# A minibinder against an MmcQ/YjbR family protein

The starting design is a helical minibinder of 86 residues that rests its second and third helices against a loop-rich face of its target, an MmcQ/YjbR family DNA-binding protein from Pseudoramibacter alactolyticus. Every structure here, and every gain, loss or tie in binding, is computed rather than measured.

The target sequence: MKDLRRQVEVWLAAENGDAPEYLWAKFPNHAVFRRKDNRKWYALVAEVPREKLGLAEKAPVPVLVVKCEPFLKDLLLEMPGYRPAYHMNKEHWITVLLDGSVPFEKIVEHLAMSRELAGGKK

The starting binder: MDFEKMTKEDVEKVIKEVEKMNDKEIKKFTDDLNDGVQDGEIGIEDEAVLAKADQLSADNMVVVDDNPAKAKELALKILRLMAENR

Predicted structure:
Amino acid sequence: MKDLRRQVEVWLAAENGDAPEYLWAKFPNHAVFRRKDNRKWYALVAEVPREKLGLAEKAPVPVLVVKCEPFLKDLLLEMPGYRPAYHMNKEHWITVLLDGSVPFEKIVEHLAMSRELAGGKK
Amino acid sequence: MDFEKMTKEDVEKVIKEVEKMNDKEIKKFTDDLNDGVQDGEIGIEDEAVLAKADQLSADNMVVVDDNPAKAKELALKILRLMAENR
């Protein structure tokens, strides 16, 4: 059984030195990732009931929510493993299922692109 | 909407507009406001005030889809911080 959430968290710590922040008592497993250099948010990792994502089943699924350029977002939303952003602004963020439908190498690309979109000196 | 460039008077006008918003309008507004807070682009320099706005925005984003009345309440709290710190 693949634990993509753990892989994502390990990768983020190893590559960027970014640690999860837990901001909600009611959602103790919602993990926020910010760039250390400018404090901007670039990722949310959470467990979400599938029904909240518009899927048929009720069992929770781990998800990654990342910033995404609107054109790419619209293309990805037609593919398996991508849903409208949960919690975040649906115009600028996208939900990636961490259930194996999107390969880890692609997930890493999404994380890197999101962190870059959160770039800029401030 | 460019929150960074708003004067205190601009923010106070937005507060009055938000008070009148329906559920659909507040969801769209709240999404935009939360983006501004998450990007640190709300025209506040005081770090303690920014941290307060950040937590309010985090609380708002987890309710915006399911509780627009609460989303409006939290958005107004953020806007008041923005107005008071200009």

On helix 2, binder Asp31, Asp32 and Asp35 gather around target Asn89, while binder Lys28 pairs with target Glu91. Binder Gln38 lies against target Trp41, and binder Asp39 and Glu41 form salt bridges with target Lys67 and Lys40, respectively. On helix 3, binder Asp54 pairs with target Arg34, and binder Ala58, Met61 and Val62 cover a largely nonpolar patch that includes target Leu23, Trp24, Phe27, Trp41 and His87.

Each mutant is built from, and compared with, the best binder so far, called the working design. Mutations always refer to the binder.

## Along helices 2 and 3

How does changing aspartate 39 to glutamate, glutamate 41 to aspartate and aspartate 59 to asparagine alter recognition of the target? Predicted recognition worsens sharply, and no reliable binding arrangement emerges. The acids facing target Lys67 and Lys40 keep their charge but change length, while position 59 originally only grazes target Trp24. The contacts do not reveal which change is responsible.

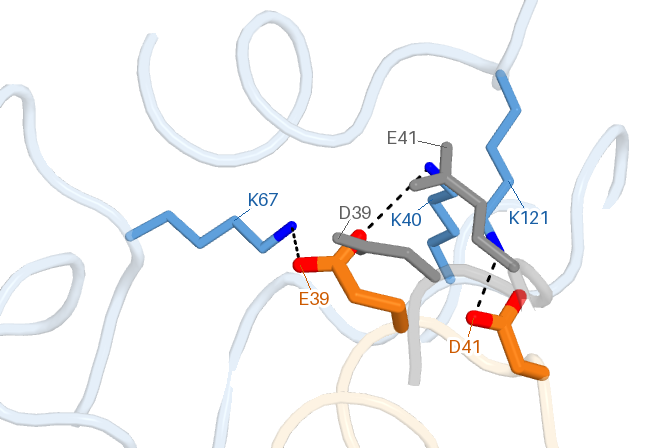
Aspartate 39 to glutamate and glutamate 41 to aspartate, with old side chains gray, new ones orange, and target Lys40, Lys67 and Lys121 blue. Dashes in these pictures mark polar contacts in a single prediction; the text counts only contacts that most of the models share.

Does mutating aspartate 31 to asparagine, glutamine 55 to leucine and valine 62 to arginine weaken or strengthen the association? It greatly weakens the predicted association, leaving the binder's placement uncertain. Leucine cannot reproduce glutamine's side-chain hydrogen bond to the backbone of target Leu23, and a long, charged arginine probably suits target Trp24 and Phe27 less well than compact valine.

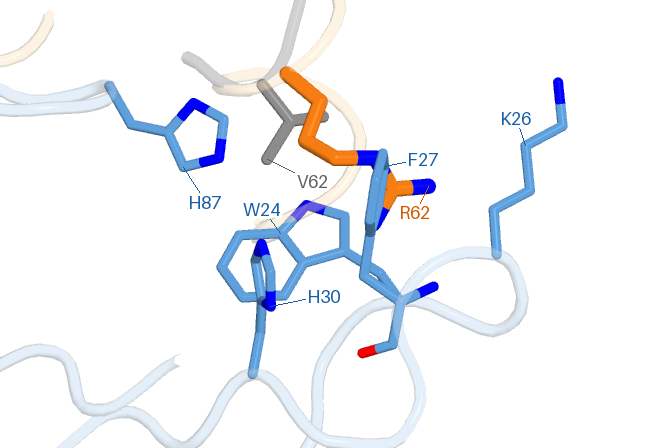
Valine 62 to arginine, overlaid on the earlier pose beside target Trp24, Phe27 and His87.

With aspartate 39 to serine, alanine 58 to leucine and methionine 61 to proline, is binding tighter or looser? Far looser, by prediction, with no trustworthy complex. Serine gives up the charge facing target Lys67, leucine may crowd target Trp24, and proline both removes methionine's reach and tends to disrupt a helix.

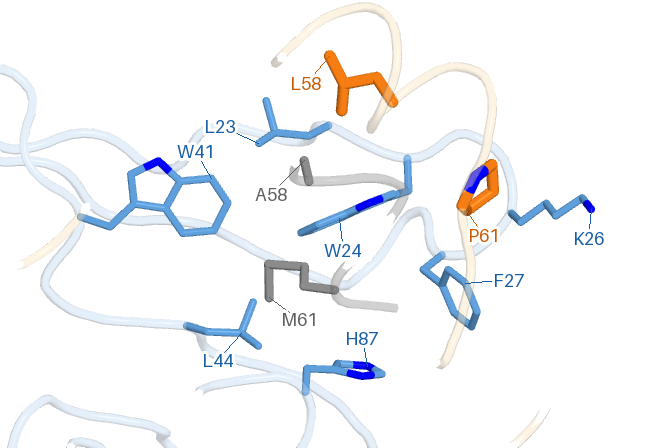
Alanine 58 to leucine and methionine 61 to proline, overlaid on the earlier pose near target Trp24, Trp41 and His87.

Would aspartate 31 to histidine, aspartate 32 to threonine and glutamine 55 to leucine strengthen the grip? No, the modelled grip is much weaker, and the binder cannot be placed with confidence. The original residues hydrogen-bond to target Asn89 and the backbone of target Leu23, so polar anchors on both helices may be disturbed together.

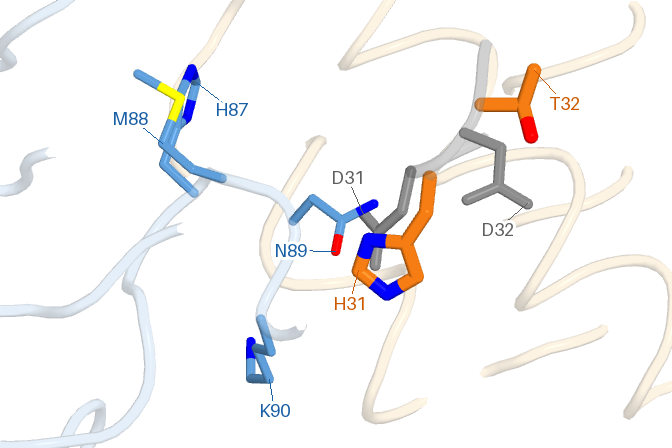
Aspartate 31 to histidine and aspartate 32 to threonine beside target His87, Met88, Asn89 and Lys90.

## Helix 2 and the adjoining loop

How do valine 14 to leucine and glutamine 38 to leucine affect recognition? Predicted recognition is about the same, so the working design stays. Binder Leu38 still lies against target Trp41 and keeps their main-chain hydrogen bond, which needs no polar side chain. It also reaches target Met88, while binder Met61 slips off target Trp24. Position 14 makes no lasting target contact.

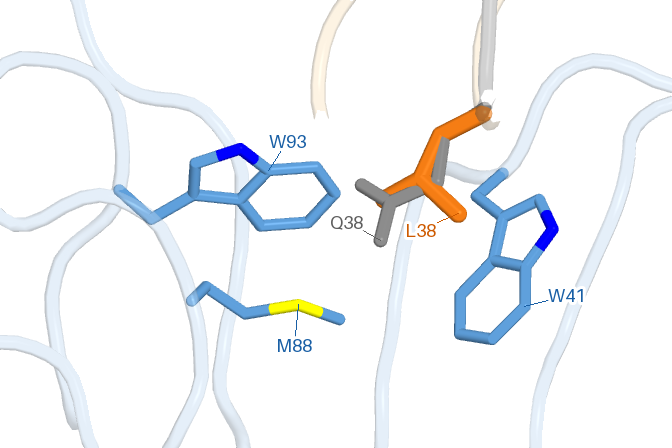
Glutamine 38 to leucine beside target Trp41, Met88 and Trp93.

Do aspartate 39 to glutamate, glycine 40 to arginine and aspartate 54 to threonine weaken or strengthen the association? They strengthen it in the model, and all three enter the working design. The longer binder Glu39 bridges to target Lys40 as well as Lys67, and binder Arg40 leans on target Arg39 despite the positive charge nearby. These gains may outweigh the loss of position 54's bonds to target Arg34 and Trp41, though no mutation can be credited alone.

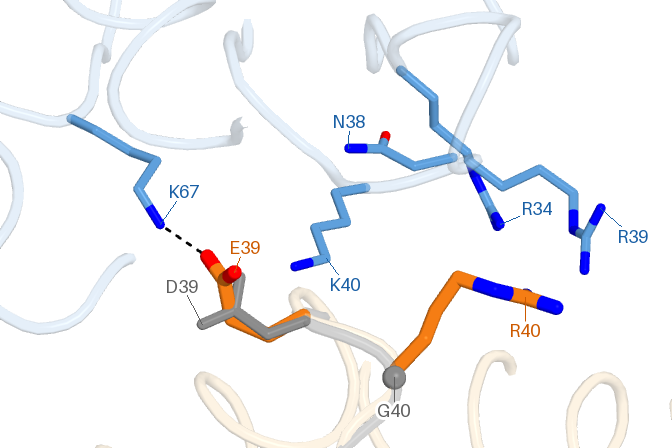
Glycine 40 to arginine and aspartate 39 to glutamate near target Arg39, Lys40 and Lys67.

Does the mutant with lysine 28 to glutamate and glutamate 41 to isoleucine bind more tightly or more loosely? More loosely, the prediction says. The salt bridges to target Glu91 and Lys40 disappear, and neither new side chain finds a steady partner, suggesting that matching the target's charges matters here.

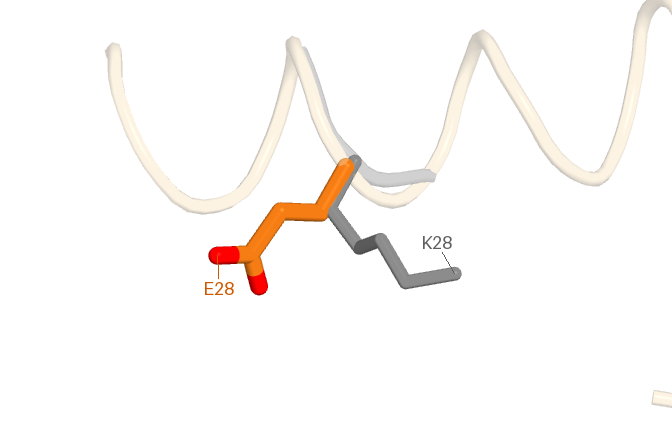
Lysine 28 to glutamate, with the old binder overlaid on the new pose and no target residue near enough to draw.

Would glutamate 39 to leucine and aspartate 65 to glutamate firm up the grip? No, the computed grip weakens. Binder Leu39 still touches target Lys40 and Lys67 but cannot pair with their charges. Since position 65 stays clear of the target, the lost salt bridges are the likelier cause.

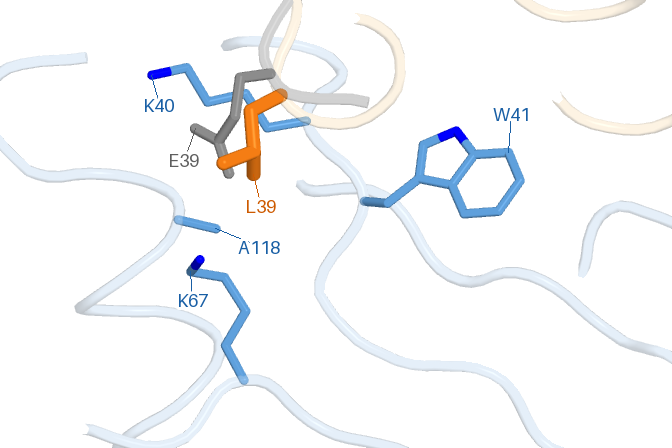
Glutamate 39 to leucine beside target Lys40, Trp41 and Lys67.

What do glutamate 39 to asparagine, glutamine 55 to lysine and alanine 58 to threonine do to recognition? It is predicted to worsen greatly. Neutral asparagine forfeits the salt bridges to target Lys40 and Lys67, and lysine drops the hydrogen bond to target Leu23. Threonine keeps alanine's contacts, so the visible damage is mostly polar, though its extra bulk may contribute.

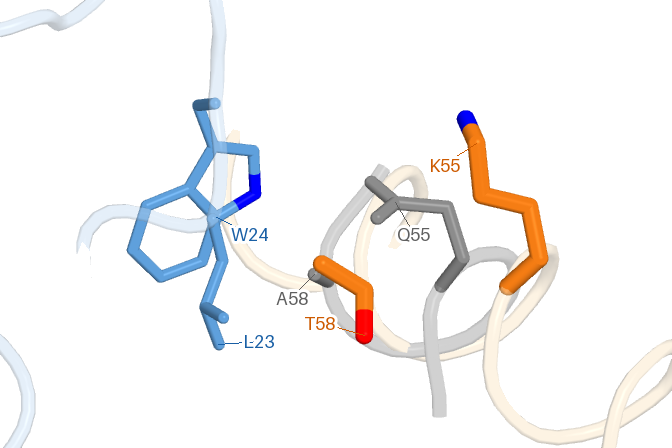
Alanine 58 to threonine and glutamine 55 to lysine beside target Leu23 and Trp24.

Is the association weaker or stronger with lysine 28 to leucine and glutamate 47 to methionine? Much weaker in the prediction, which offers no dependable arrangement. Leucine cannot form the salt bridge to target Glu91, again pointing to a role for positive charge at position 28. Binder Glu47 has no steady target contact, but replacing it could affect the binder itself.

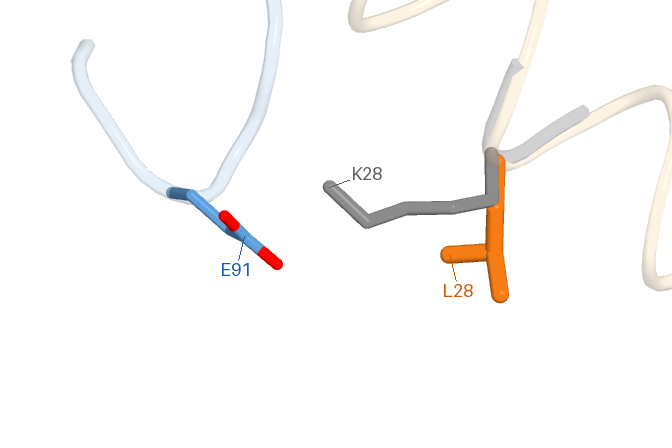
Lysine 28 to leucine, overlaid on the earlier pose beside target Glu91.

Do lysine 16 to glutamate and glutamate 39 to aspartate make binding tighter or looser? Tighter, as modelled, and both are carried forward. Binder Asp39 keeps the bridge to target Lys67 but lets go of target Lys40, while binder Asp35 regains a hydrogen bond to target Trp93. Position 16 sits away from the interface. The contacts do not fully explain the gain, but either acid appears workable at 39.

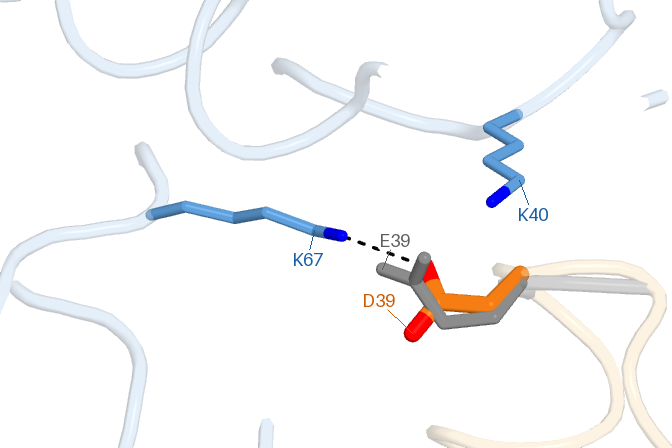
Glutamate 39 to aspartate beside target Lys40 and Lys67.

## Around the target's Trp24 and Trp41

Would glutamine 55 to tyrosine, alanine 58 to tryptophan and methionine 61 to threonine strengthen the grip? No, the expected grip is far weaker. Tyrosine loses the hydrogen bond to target Leu23, and short threonine no longer reaches target Trp41 or Met88. Binder Gln38 also loses its main-chain bond to target Trp41, perhaps because the bulky new tryptophan shifts the binder.

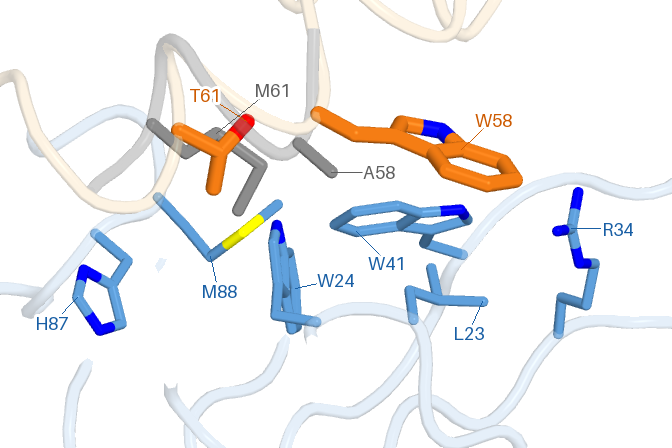
Methionine 61 to threonine and alanine 58 to tryptophan among target Trp24, Trp41, His87 and Met88.

How does recognition respond to glutamine 38 to leucine, threonine 54 to aspartate and asparagine 60 to serine? Predicted recognition improves, and this mutant becomes the working design. Binder Asp54 recovers its salt bridge to target Arg34 and its hydrogen bond to target Trp41. That is a plausible source of the gain, since leucine preserves glutamine's contacts and position 60 stays off the target, but the mutations are not tested separately.

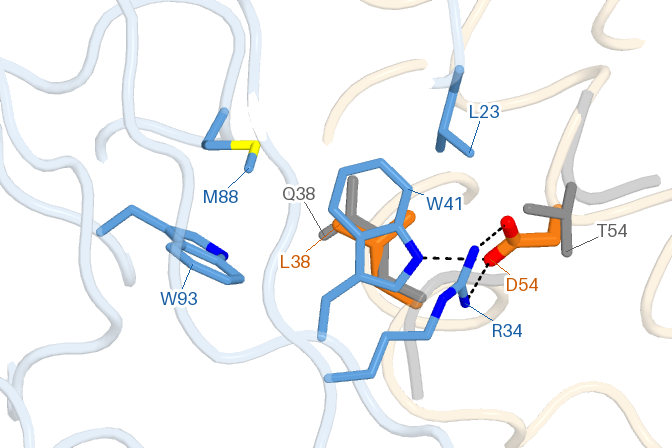
Glutamine 38 to leucine and threonine 54 to aspartate near target Arg34, Trp41 and Met88.

Do lysine 28 to glutamate, aspartate 54 to phenylalanine and alanine 58 to isoleucine weaken or strengthen the association? They weaken it severely in the model. Phenylalanine and isoleucine both meet target Leu23 and Trp41, but the salt bridges to target Glu91 and Arg34 vanish, as do hydrogen bonds to the target's backbone. Extra nonpolar contact seems a poor exchange for those bonds.

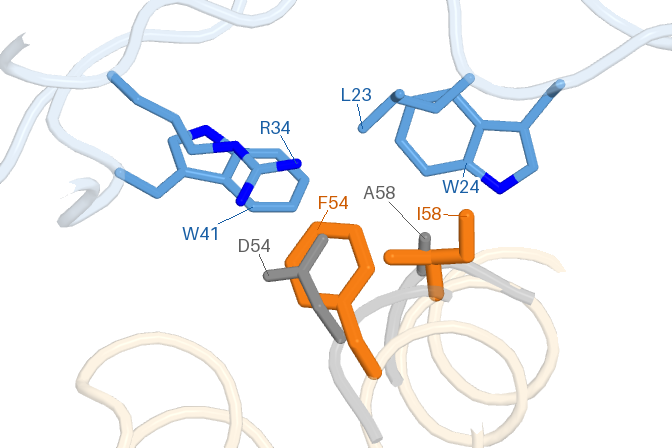
Alanine 58 to isoleucine and aspartate 54 to phenylalanine beside target Leu23, Trp24, Arg34 and Trp41.

Is binding tighter or looser after leucine 38 to asparagine, aspartate 54 to phenylalanine and glutamine 55 to asparagine? It is predicted to be far looser. Binder Asn38 makes new hydrogen bonds to target Trp41, but the link between their backbones goes. Phenylalanine again cannot pair with the charge of target Arg34, and binder Asn55 is apparently too short to reach target Leu23.

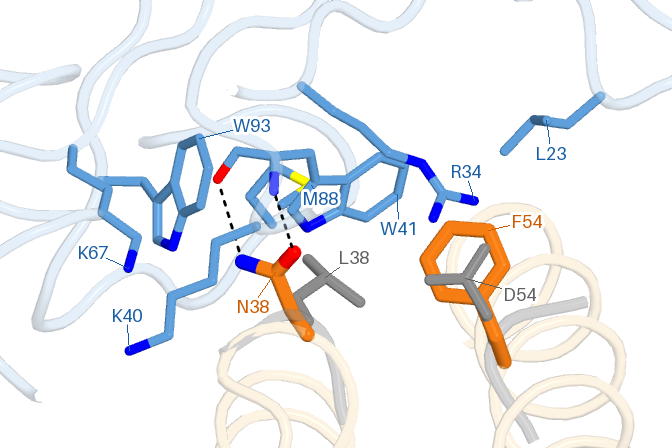
Leucine 38 to asparagine and aspartate 54 to phenylalanine near target Leu23, Arg34 and Trp41.

Would glutamate 4 to aspartate, leucine 38 to serine and alanine 58 to tyrosine improve the grip? No, the computed grip falls steeply. Serine retains leucine's contacts, and position 4 loses only a glancing touch on target Lys121. Tyrosine leaves target Trp41 and reaches target Phe27, His30, Leu44 and His87, yet hydrogen bonds to target Trp93 and Asn38 break elsewhere. Accommodating the ring may unseat the rest of the interface.

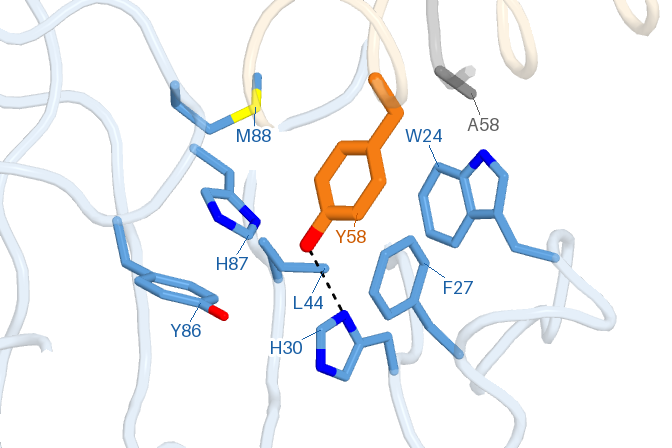
Alanine 58 to tyrosine among target Trp24, Phe27, His30, Leu44 and His87.

## The loop and its flanking helices

How do glutamate 4 to alanine, arginine 40 to glutamine and aspartate 59 to lysine change recognition? Modelled recognition becomes much worse. Binder Arg40 hydrogen-bonds to the backbone of target Asn38 and lies along target Arg39 and Lys40; glutamine keeps only the contact with target Arg39. Positions 4 and 59 scarcely meet the target, although their shift toward positive charge could also hurt near this lysine-rich surface.

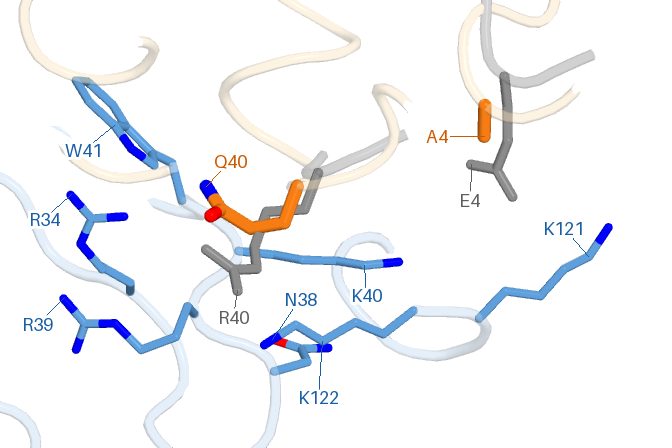
Arginine 40 to glutamine and glutamate 4 to alanine, with target Asn38, Arg39, Lys40 and Lys121.

Does combining aspartate 35 to histidine, aspartate 54 to isoleucine and methionine 61 to glutamine weaken or strengthen the association? The predicted association weakens drastically, and no convincing complex forms. The mutant removes the acids serving target Asn89, Trp93 and Arg34, and puts a polar amide where methionine meets target Trp41 and Met88. Any of these could contribute.

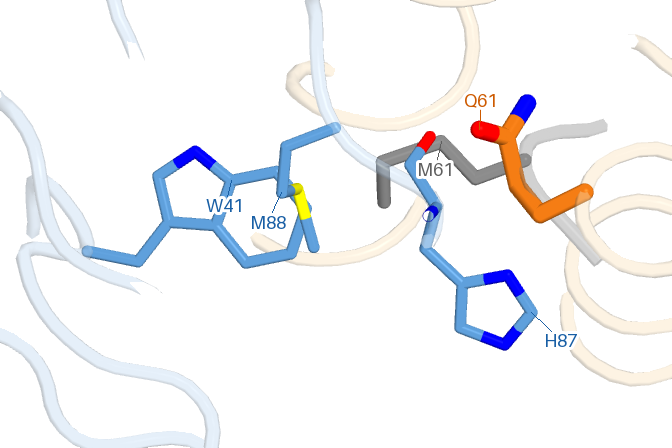
Methionine 61 to glutamine beside target Trp41, His87 and Met88.

With aspartate 35 to histidine and alanine 58 to isoleucine, does the binder hold more tightly or more loosely? Much more loosely, by prediction. Histidine touches target Asn89 and His92 but lacks aspartate's hydrogen bonds to target Asn89 and Trp93. Isoleucine adds contact with target Leu23, while binder Leu38 and Asp54 lose their hydrogen bonds to target Trp41, possibly through crowding.

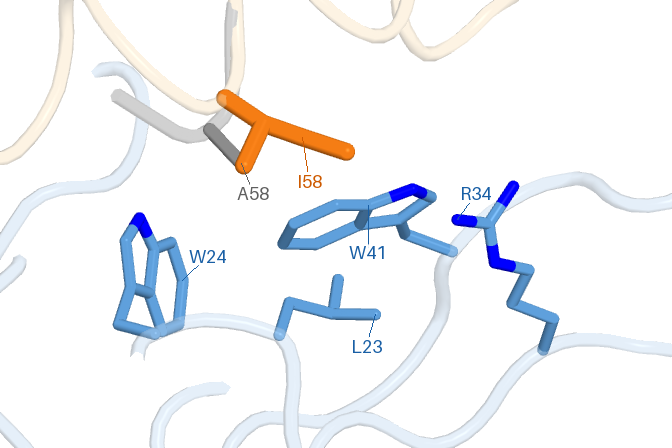
Alanine 58 to isoleucine beside target Leu23, Trp24, Arg34 and Trp41.

## The interface as a whole

The best design overall is the working design that emerges from glutamine 38 to leucine, threonine 54 to aspartate and asparagine 60 to serine.

Its sequence: MDFEKMTKEDVEKVIEEVEKMNDKEIKKFTDDLNDGVLDREIGIEDEAVLAKADQLSADSMVVVDDNPAKAKELALKILRLMAENR

It differs from the start by lysine 16 to glutamate, glutamine 38 to leucine, glycine 40 to arginine and asparagine 60 to serine, with positions 39 and 54 back at aspartate. Its predicted binding is far better than the starting design's, and its interface is modelled with confidence.

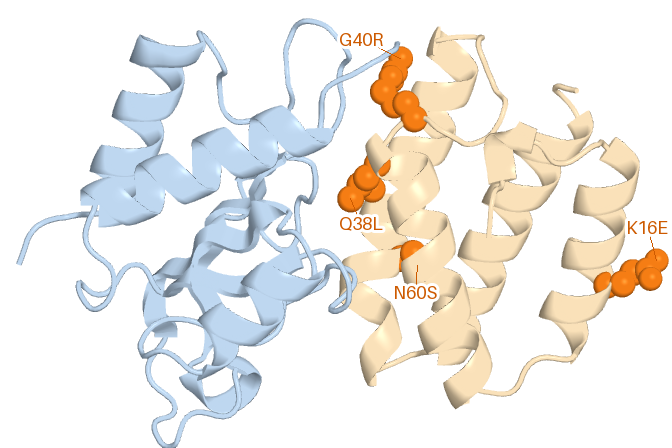
The final complex, with the target pale blue, the binder pale orange and side chains that differ from the start as orange spheres.

On the binder's helix 2 and loop, the predictions favor lysine at 28 for target Glu91, aspartates at 31, 32 and 35 around target Asn89, and acids at 39 and 41 for target Lys67 and Lys40. Position 38 accepts leucine or glutamine, with its backbone bonded to target Trp41. Arginine appears useful at 40, where it reaches the backbone of target Asn38.

On helix 3, they favor glutamine at 55 for the backbone of target Leu23, small alanine at 58, and nonpolar methionine and valine at 61 and 62 against the target's aromatic patch. Aspartate at 54 complements target Arg34, although threonine there also appears in an improved mutant.

Because the mutations come in groups, these preferences are inferences. Still, the predictions consistently disfavor mutants that enlarge position 58, put a large nonpolar residue at 54, or remove the native charge at 28, 35 or 39.